# Design review: an antibody Fv against an Actinotalea PRC-barrel protein

The target was a PRC-barrel domain-containing protein from Actinotalea, and the sequence used may be just one domain of it.

Target sequence: MSADAFGDPVRAITLVREGMPVVDVHGQKLGKVKDVRLGDPDAVTGEGQEGVLDDDGPPASAASWLSRTGYVRIHKGLFGGDRWVSGDDVATVDDDETVHLAIDEGALVR

The binder was an antibody Fv, with a heavy chain (HC) and a light chain (LC), each numbered sequentially.

Starting design: VH: QVQLQQSGTELKKPGASVKISCKATGYTFTSYWMEWIKQRPGHGLEWIGEIDPSDGDTNYNENFKGKATFTANTSSNTVYMQLSSLTSEDSAVYYCARGDGLYGLAYWGQGTLVTVSA VL: DIVMTQSQKFMSTSVGDRVSVTCKASQNVNNFLAWYQEKPGQSPKTLIYSATNRFSGVPDRFTGSASGTDFTLTITNVQSEDLAEYFCQQHYSAPATFGGGTKLEIK

Structure prediction before any mutation:
């Protein structure tokens, strides 16, 4: 990870792209990136409004704080629904373009 | 726009095998599992199983283990289903569909008719 | 396996009517329930996801509802192009399973 002009580390979520494999802190496969939203620390509640016809955003219980931190939406396939993780919990994106989280599967938002 | 294009109609004899293709366009091929569905006329729909094209991982309905085999070719964005030891019970329309944990089977191929007759 | 039951195999209605297609799951599917429409000569397409949400481009005369393990697809102001077979499907746990289908005829 590089640093910005002030020496601050670049947030790893900025490197996350659709289709990248995601693993938890233990290396367990969690699925693939379905969507990425960079956070807006000034965001207010109300971001749970659908911006399109589909209701595919994070669960309402977490929508406010995930809109501030940003999030990665993760899917594994047909079963079990999607998961969301805060941008703050994205640890790295490695040279193989795998997203490594700082948390385990149990801490994902459902 | 997501499109799934399947290979054409197959006429087969009992005991033969068949390989059906499903070519994906309009999305990142390796980001989603591909699902396979069987439809017999008058008998509804049956989920055969799924493949993750990124690593070839598969999950089969127990009823189709030994019958169906999935493969994927990432250079051509195509998944395949082979059906072995065909019987009249295998006569059906077969669909590929893109699997999604929220939307279900959001996008479907046009279907491939397989007819097995002596 | 989770059994999905559509008790009405065939229904007949008229343009402008309201019709409801029912589907029952043998156990809780946590609203991982989709409705598909298969028109004659066409592949299925998604109408409803997560039991109640319309898929993109689906007219608002199609409404999904859920009560426990009982699911309903309601079509208001039925149009002639709604002639189709309607399937429910759970994708909560493998194997994914479908209802037997309901053929809707427009008089």
């Amino acid at each position: 990870m590089s640093a910005d002009a002030f020496g601050d580390p670049v947030r790893a979520i900025t490197l996350v792209r659709e289709g990248m494999p995601v693993v938890d802190v233990h290396g367990q496969k969690l699925g693939k990136v379905k969507d990425v939203r960079l956070g807006d620390p000034d965001a207010v509640t109300g971001e749970g409004q659908e911006g399109v016809l589909d209701d595919d955003g994070p669960p309402a219980s977490a929508a406010s704080w995930l809109s501030r931190t940003g999030y990665v939406r993760i899917h594994k396939g047909l079963f079990g629904g999607d998961r969301w993780v805060s941008g703050d919990d994205v640890a790295t994106v490695d040279d193989d373009e795998t997203v490594h989280l700082a948390i385990d599967e149990g801490a994902l938002v459902r | 726009q997501v499109q799934l294009q399947q290979s054409g109609t197959e006429l087969k004899k009992p005991g033969a095998s068949v390989k059906i293709s499903c070519k994906a366009t309009g999305y990142t091929f390796t980001s989603y599992w591909m699902e396979w569905i069987k439809q017999r006329p008058g008998h509804g729909l049956e989920w055969i199983g799924e493949i993750d094209p990124s690593d070839g991982d598969t999950n089969y309905n127990e009823n189709f283990k030994g019958k169906a085999t999935f493969t994927a070719n990432t250079s051509s964005n195509t998944v395949y289903m082979q059906l072995s030891s065909l019987t009249s019970e295998d006569s059906a329309v077969y669909y590929c569909a893109r699997g999604d944990g929220l939307y279900g089977l959001a996008y479907w191929g046009q279907g491939t008719l397989v007819t097995v007759s002596a | 396996d989770i059994v999905m039951t559509q008790s009405q195999k065939f229904m007949s209605t008229s343009v402008g009517d309201r019709v409801s297609v029912t589907c029952k799951a043998s156990q809780n599917v946590n609203n991982f329930l989709a409705w598909y429409q298969e028109k004659p000569g066409q592949s299925p397409k998604t109408l409803i996801y997560s039991a109640t949400n319309r898929f993109s481009g689906v007219p608002d005369r199609f409404t999904g509802s859920a009560s426990g393990t009982d699911f309903t697809l309601t079509i208001t102001n039925v149009q002639s192009e709604d002639l189709a077979e309607y399937f429910c499907q759970q994708h909560y746990s493998a194997p994914a399973t479908f209802g037997g289908g309901t053929k809707l005829e427009i008089k």

The site centered on the target loop from K76 to D82, which displayed hydrophobic L78 and F79 among several glycines. Around it lay strand residues K32, V33, K34, R73 and H75, loop residue K29 and helical D55. All structures and outcomes here were predicted by computation, and none was measured. Each round was built on the best design so far and compared with it.

## 1. HC D55S

With HC D55S, engagement with the target was predicted to be roughly preserved. The CDR-H2 aspartate had formed a salt bridge with target K29, whereas serine found no lasting partner. Meanwhile, the backbone of HC T30 gained a hydrogen bond to target K32. The salt bridge may have been dispensable, as exposed ones often are, or the new bond may have compensated. The substitution was not carried forward.

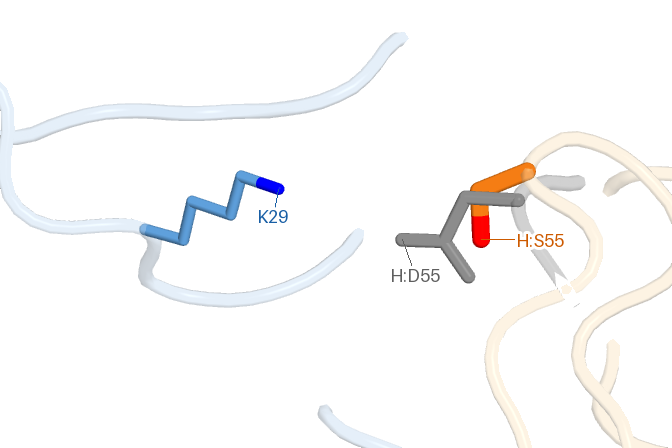
HC D55S beside target K29, with the old side chain in gray, the new one in orange and target residues in blue. Only one of the repeated predictions is pictured each time, with dashes for its possible hydrogen bonds; the discussion ignores those that don't recur across predictions.

## 2. HC G101K

HC G101K weakened predicted affinity and was dropped. In CDR-H3, the glycine had made a backbone-to-backbone hydrogen bond with target G77. Lysine gave that up, lay against target H75 and paired with D82, but also brought its positive charge near K34 and R73.

The pose shifted: HC D55 switched from target K29 to K32, HC D100 lost its salt bridge to K34, and HC E50 and HC N59 gained contacts with the target loop. Added bulk and charge repulsion probably outweighed these gains.

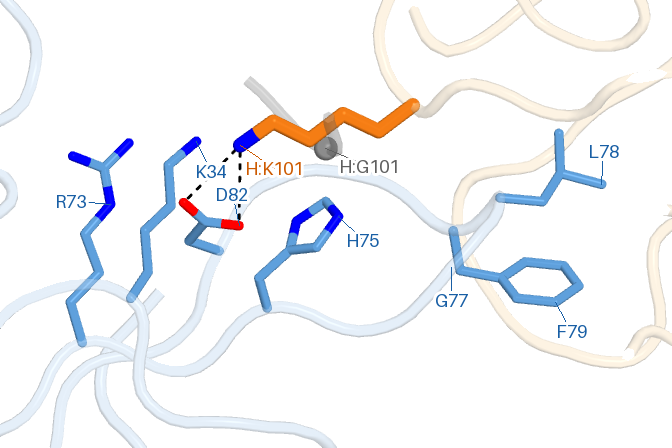
HC G101K with target K34, R73, H75, G77 and D82.

## 3. HC E50Q

The bottom line on HC E50Q was poorer predicted binding, so it was set aside. Both glutamate and glutamine rested against target F79 from CDR-H2. HC E35 gained a hydrogen bond to the target L78 backbone, but HC S54 lost its bond to K32 and HC D100 its salt bridge to K34. Removing a negative charge may have been unhelpful at this lysine-rich site, although the local contact did not explain the result.

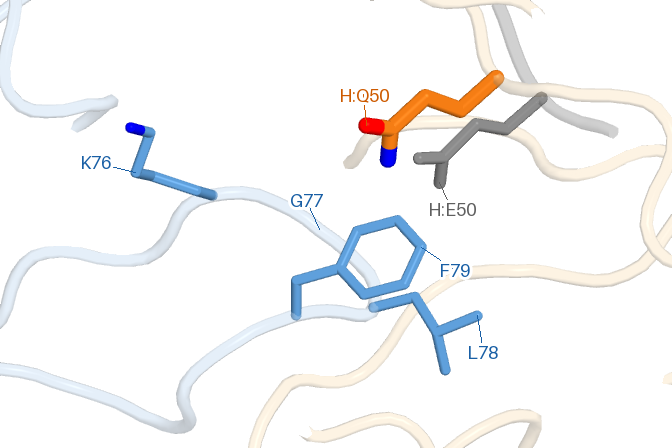
HC E50Q with target K76, G77, L78 and F79.

## 4. LC A96V

LC A96V was classed as strongly affinity-reducing in the prediction and was discarded. The CDR-L3 alanine had sat against target F79, along with LC H91, LC A94 and HC W47. With valine, the complex could not be modelled reliably, so its contacts were unknown. A plausible reading is that the branched side chain took up room the phenylalanine needed.

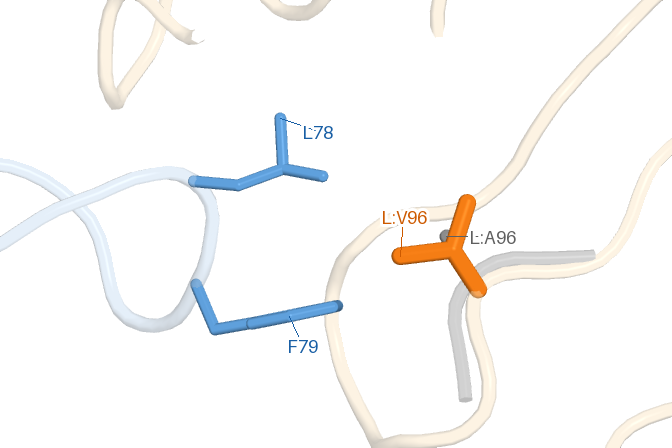
LC A96V laid onto the earlier design's pose, beside target L78 and F79.

## 5. HC L102P

HC L102P came out as an upgrade to predicted binding and became the best design so far. Leucine had only grazed target D55, R73 and D82, and proline made similarly faint contact with K34, R73, G81 and D82. The contacts therefore did not account for the gain. Proline restricts the backbone and may have steadied CDR-H3, right beside the HC G101 bond to target G77.

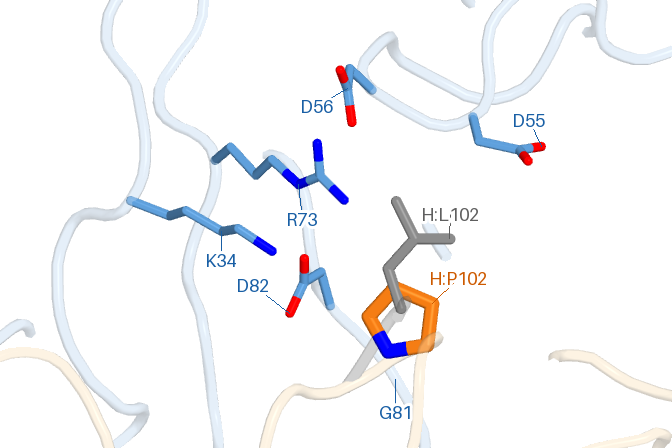
HC L102P with target K34, D55, R73, G81 and D82.

## 6. HC L105I and LC Y49W

When the binder took on HC L105I and LC Y49W, its predicted engagement was impaired, and neither was kept. The CDR-H3 leucine had nestled against target L78, which isoleucine scarcely reached. The framework tyrosine had hydrogen-bonded to target D55, while tryptophan merely leaned on it. HC P102 gained contact with target D82. Either the looser hydrophobic fit or the missing hydroxyl could have caused the decline.

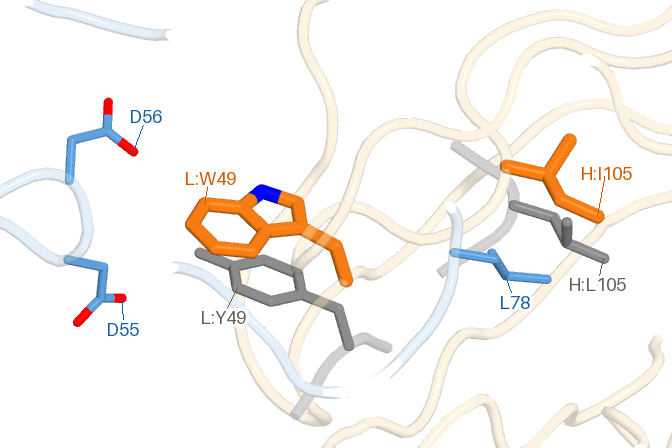
HC L105I and LC Y49W with target D55, D56 and L78.

## 7. HC Y103F and HC L105T

HC Y103F with HC L105T sharply weakened predicted affinity, and both were dropped. The CDR-H3 tyrosine had hydrogen-bonded to target D56. Phenylalanine, lacking the hydroxyl, lay against target D55 instead. Threonine still met target L78, but with a smaller, more polar side chain than leucine.

LC H91 also lost its backbone bond to target G80, though HC W33 gained a bond to the K76 backbone. Both substitutions plausibly suited their neighbors less well, and their effects could not be separated.

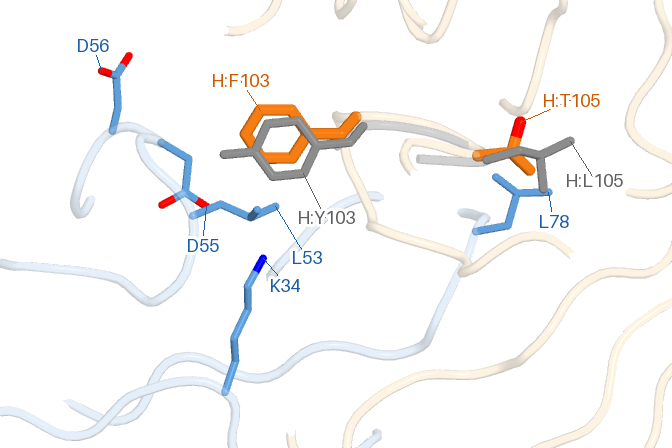
HC Y103F and HC L105T with target D55, D56 and L78.

## 8. LC F32Y

LC F32Y left predicted binding essentially unaffected and was not adopted in this round. The CDR-L1 phenylalanine had covered target G80 and G81, whose lack of side chains lets a flat ring approach the backbone. Tyrosine kept that contact and added a hydrogen bond to the G80 backbone. The bond brought no clear benefit, perhaps because it only replaced one with water.

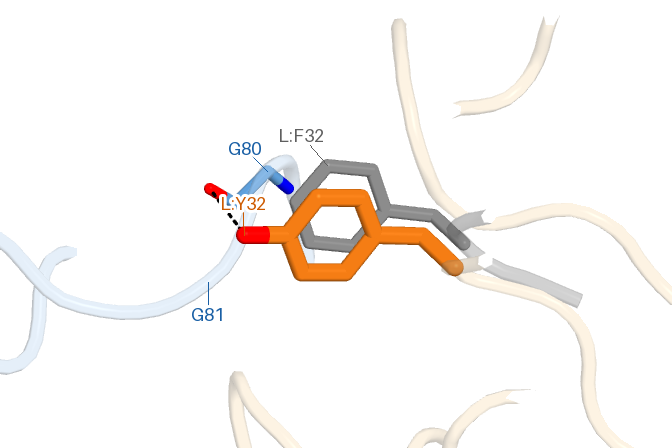
LC F32Y with target G80 and G81.

## 9. HC D55Y and HC Y103N

The pair HC D55Y and HC Y103N was predicted to be strongly affinity-reducing and was not kept. The original residues had supplied a salt bridge to target K29 and a hydrogen bond to target D56, respectively. No dependable pose emerged for the variant. Since serine had been tolerated at HC 55, loss of that charge alone seemed an unlikely cause. Tyrosine's bulk there, the shorter side chain at HC 103, or both may have been responsible.

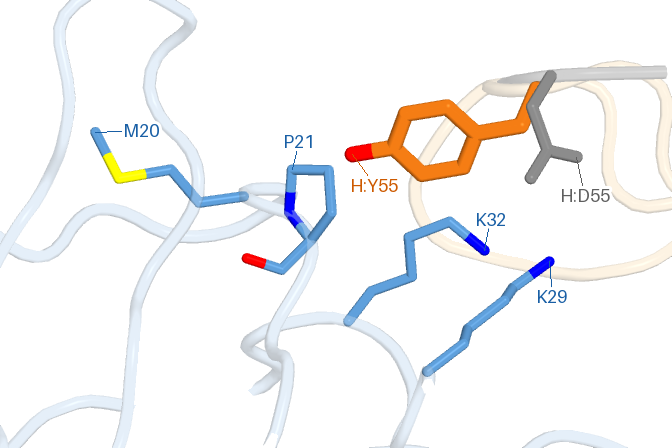
HC D55Y laid onto the earlier design's pose, near target K29 and K32.

## 10. HC S31Q and LC F32Y

Together, HC S31Q and LC F32Y amounted to a predicted upgrade, and both joined HC L102P in the best design so far. The CDR-H1 serine had only brushed target G19, K32 and H75. The longer glutamine reached the backbone of target V33 and hydrogen-bonded to it. Tyrosine again covered target G80 and G81 and bonded to G80, while HC P102 settled against D82.

Because LC F32Y alone had been neutral on the same background, glutamine was the likely source of the gain, though it may have needed the tyrosine.

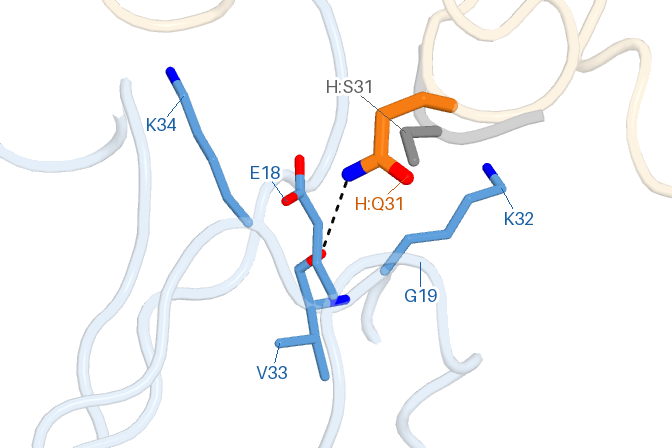
HC S31Q with target G19, K32, V33 and K34.

## 11. LC H91I

With LC H91I, predicted engagement was severely impaired, and histidine stayed. It had both touched target L78 and hydrogen-bonded to that residue's backbone. Isoleucine retained the contact and the backbone-to-backbone bond with target G80, but its side chain could not hydrogen-bond.

Farther away, HC Q31 traded its bond to target V33 for contact with G19, and the HC G101 backbone gained a bond to H75. Hydrophobic contact alone was apparently not enough at LC 91.

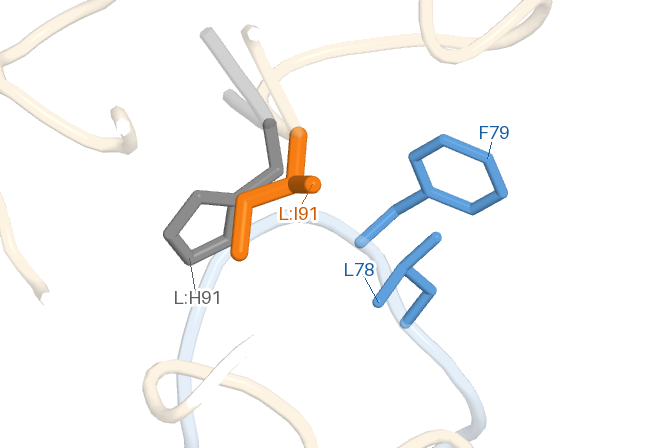
LC H91I with target L78 and F79.

## 12. LC V29I

LC V29I left predicted affinity about where it was and was not carried forward. Neither residue at this CDR-L1 position held a consistent contact with the target, so the extra carbon probably changed little at the interface.

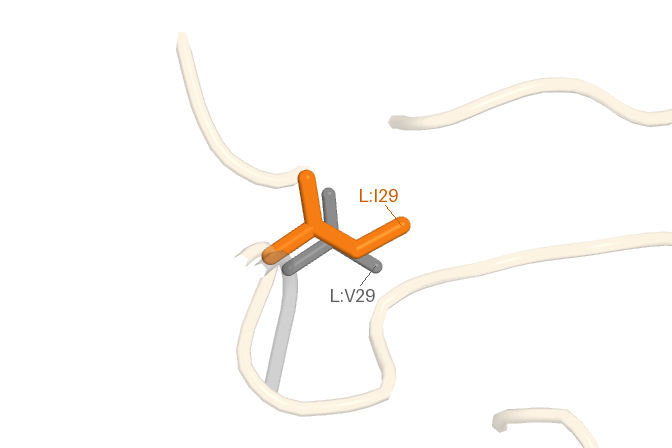
LC V29I, with no target residue close enough to be drawn.

## 13. HC D57N and LC A96G

HC D57N with LC A96G gave poorer predicted binding, and both were set aside. The CDR-H2 aspartate had formed a salt bridge with target K29. Neutral asparagine made no stable contact, and HC D52 lost its own bridge to K29. Glycine hardly met target F79, where alanine's methyl had fitted. Either change could explain the result, although alongside round 4 it suggested that LC 96 has a narrow size preference.

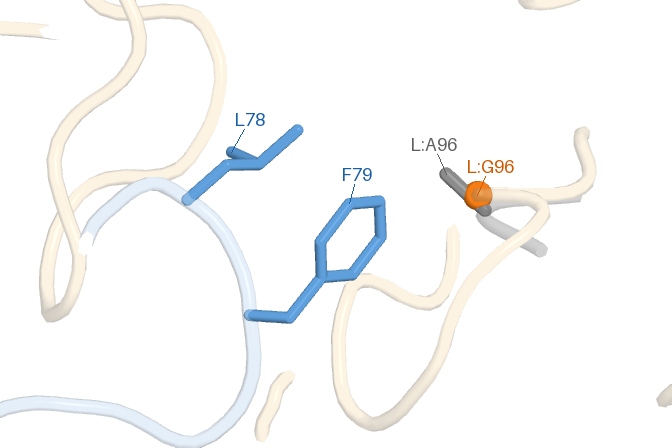
LC A96G with target L78 and F79.

## 14. HC D57N and HC P102R

HC D57N with HC P102R fell in the strongly affinity-reducing class by prediction and was discarded. Again, HC 57 and HC D52 both lost their salt bridges to target K29. Proline had rested against target D82. Arginine instead lay along target D55 and D56 and bonded to the D55 backbone, but came close to positively charged R73.

HC Q31 lost its bond to target V33, while the HC G99 backbone gained one to H75. Repulsion, a looser CDR-H3 and the lost K29 pairing could all have contributed.

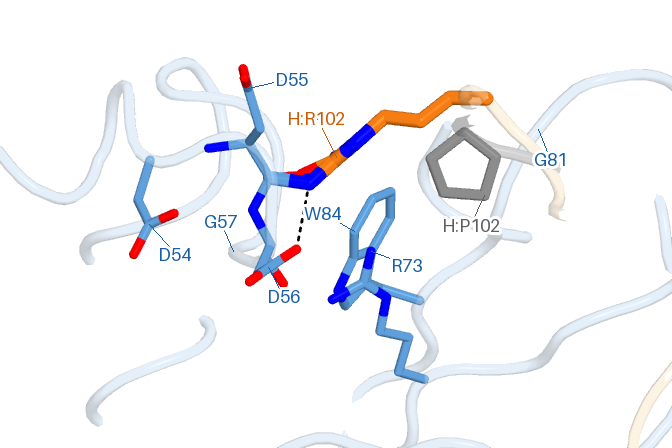
HC P102R with target D55, D56, R73 and G81.

## 15. HC G101R and LC H91V

HC G101R with LC H91V was a major downgrade to predicted binding, and neither was kept. Glycine had bonded to the target G77 backbone, and histidine to the backbones of L78 and G80. The variant could not be placed on the target with confidence. The result echoed rounds 2 and 11, with a long, positive side chain at HC 101 and a nonpolar one at LC 91, but neither could be singled out.

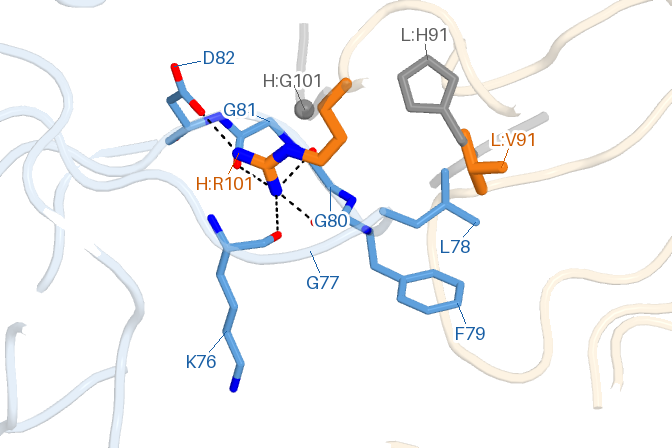
HC G101R and LC H91V with the target loop from K76 to D82.

## The final design

The best design overall came from round 10 and carried HC S31Q, HC L102P and LC F32Y. Its predicted binding was far better than the starting design's, and its modelled interface was moderately confident.

Final design: VH: QVQLQQSGTELKKPGASVKISCKATGYTFTQYWMEWIKQRPGHGLEWIGEIDPSDGDTNYNENFKGKATFTANTSSNTVYMQLSSLTSEDSAVYYCARGDGPYGLAYWGQGTLVTVSA VL: DIVMTQSQKFMSTSVGDRVSVTCKASQNVNNYLAWYQEKPGQSPKTLIYSATNRFSGVPDRFTGSASGTDFTLTITNVQSEDLAEYFCQQHYSAPATFGGGTKLEIK

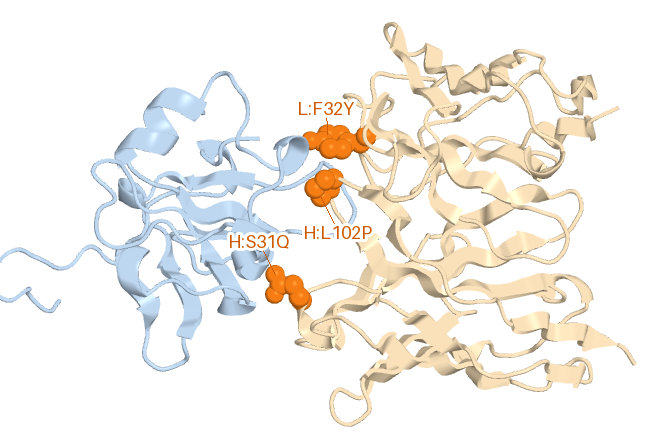
The final complex, with the target in pale blue, the binder in pale orange and the side chains that differ from the start as orange spheres.

## What this target wants

The predictions favored a close fit around target L78 and F79, with hydrogen bonds to the surrounding backbone. That meant histidine at LC 91, alanine at LC 96 and glycine at HC 101. Either phenylalanine or tyrosine suited LC 32, over target G80 and G81. HC W33, HC W47 and LC A94 also lined the loop but were never varied.

Beside the loop, the predictions favored proline at HC 102 and, alongside LC Y32, glutamine at HC 31 to reach the target V33 backbone. Acidic CDR-H2 residues complemented target K29 and K32, with glutamate preferred to glutamine at HC 50, although HC D55 could give way to serine. HC D57, HC Y103, HC L105 and LC Y49 looked worth keeping, but were changed only in pairs.

The predictions disfavored extra bulk at LC 96, loss of side-chain hydrogen bonding at LC 91, and long, positive CDR-H3 side chains near target K34 and R73.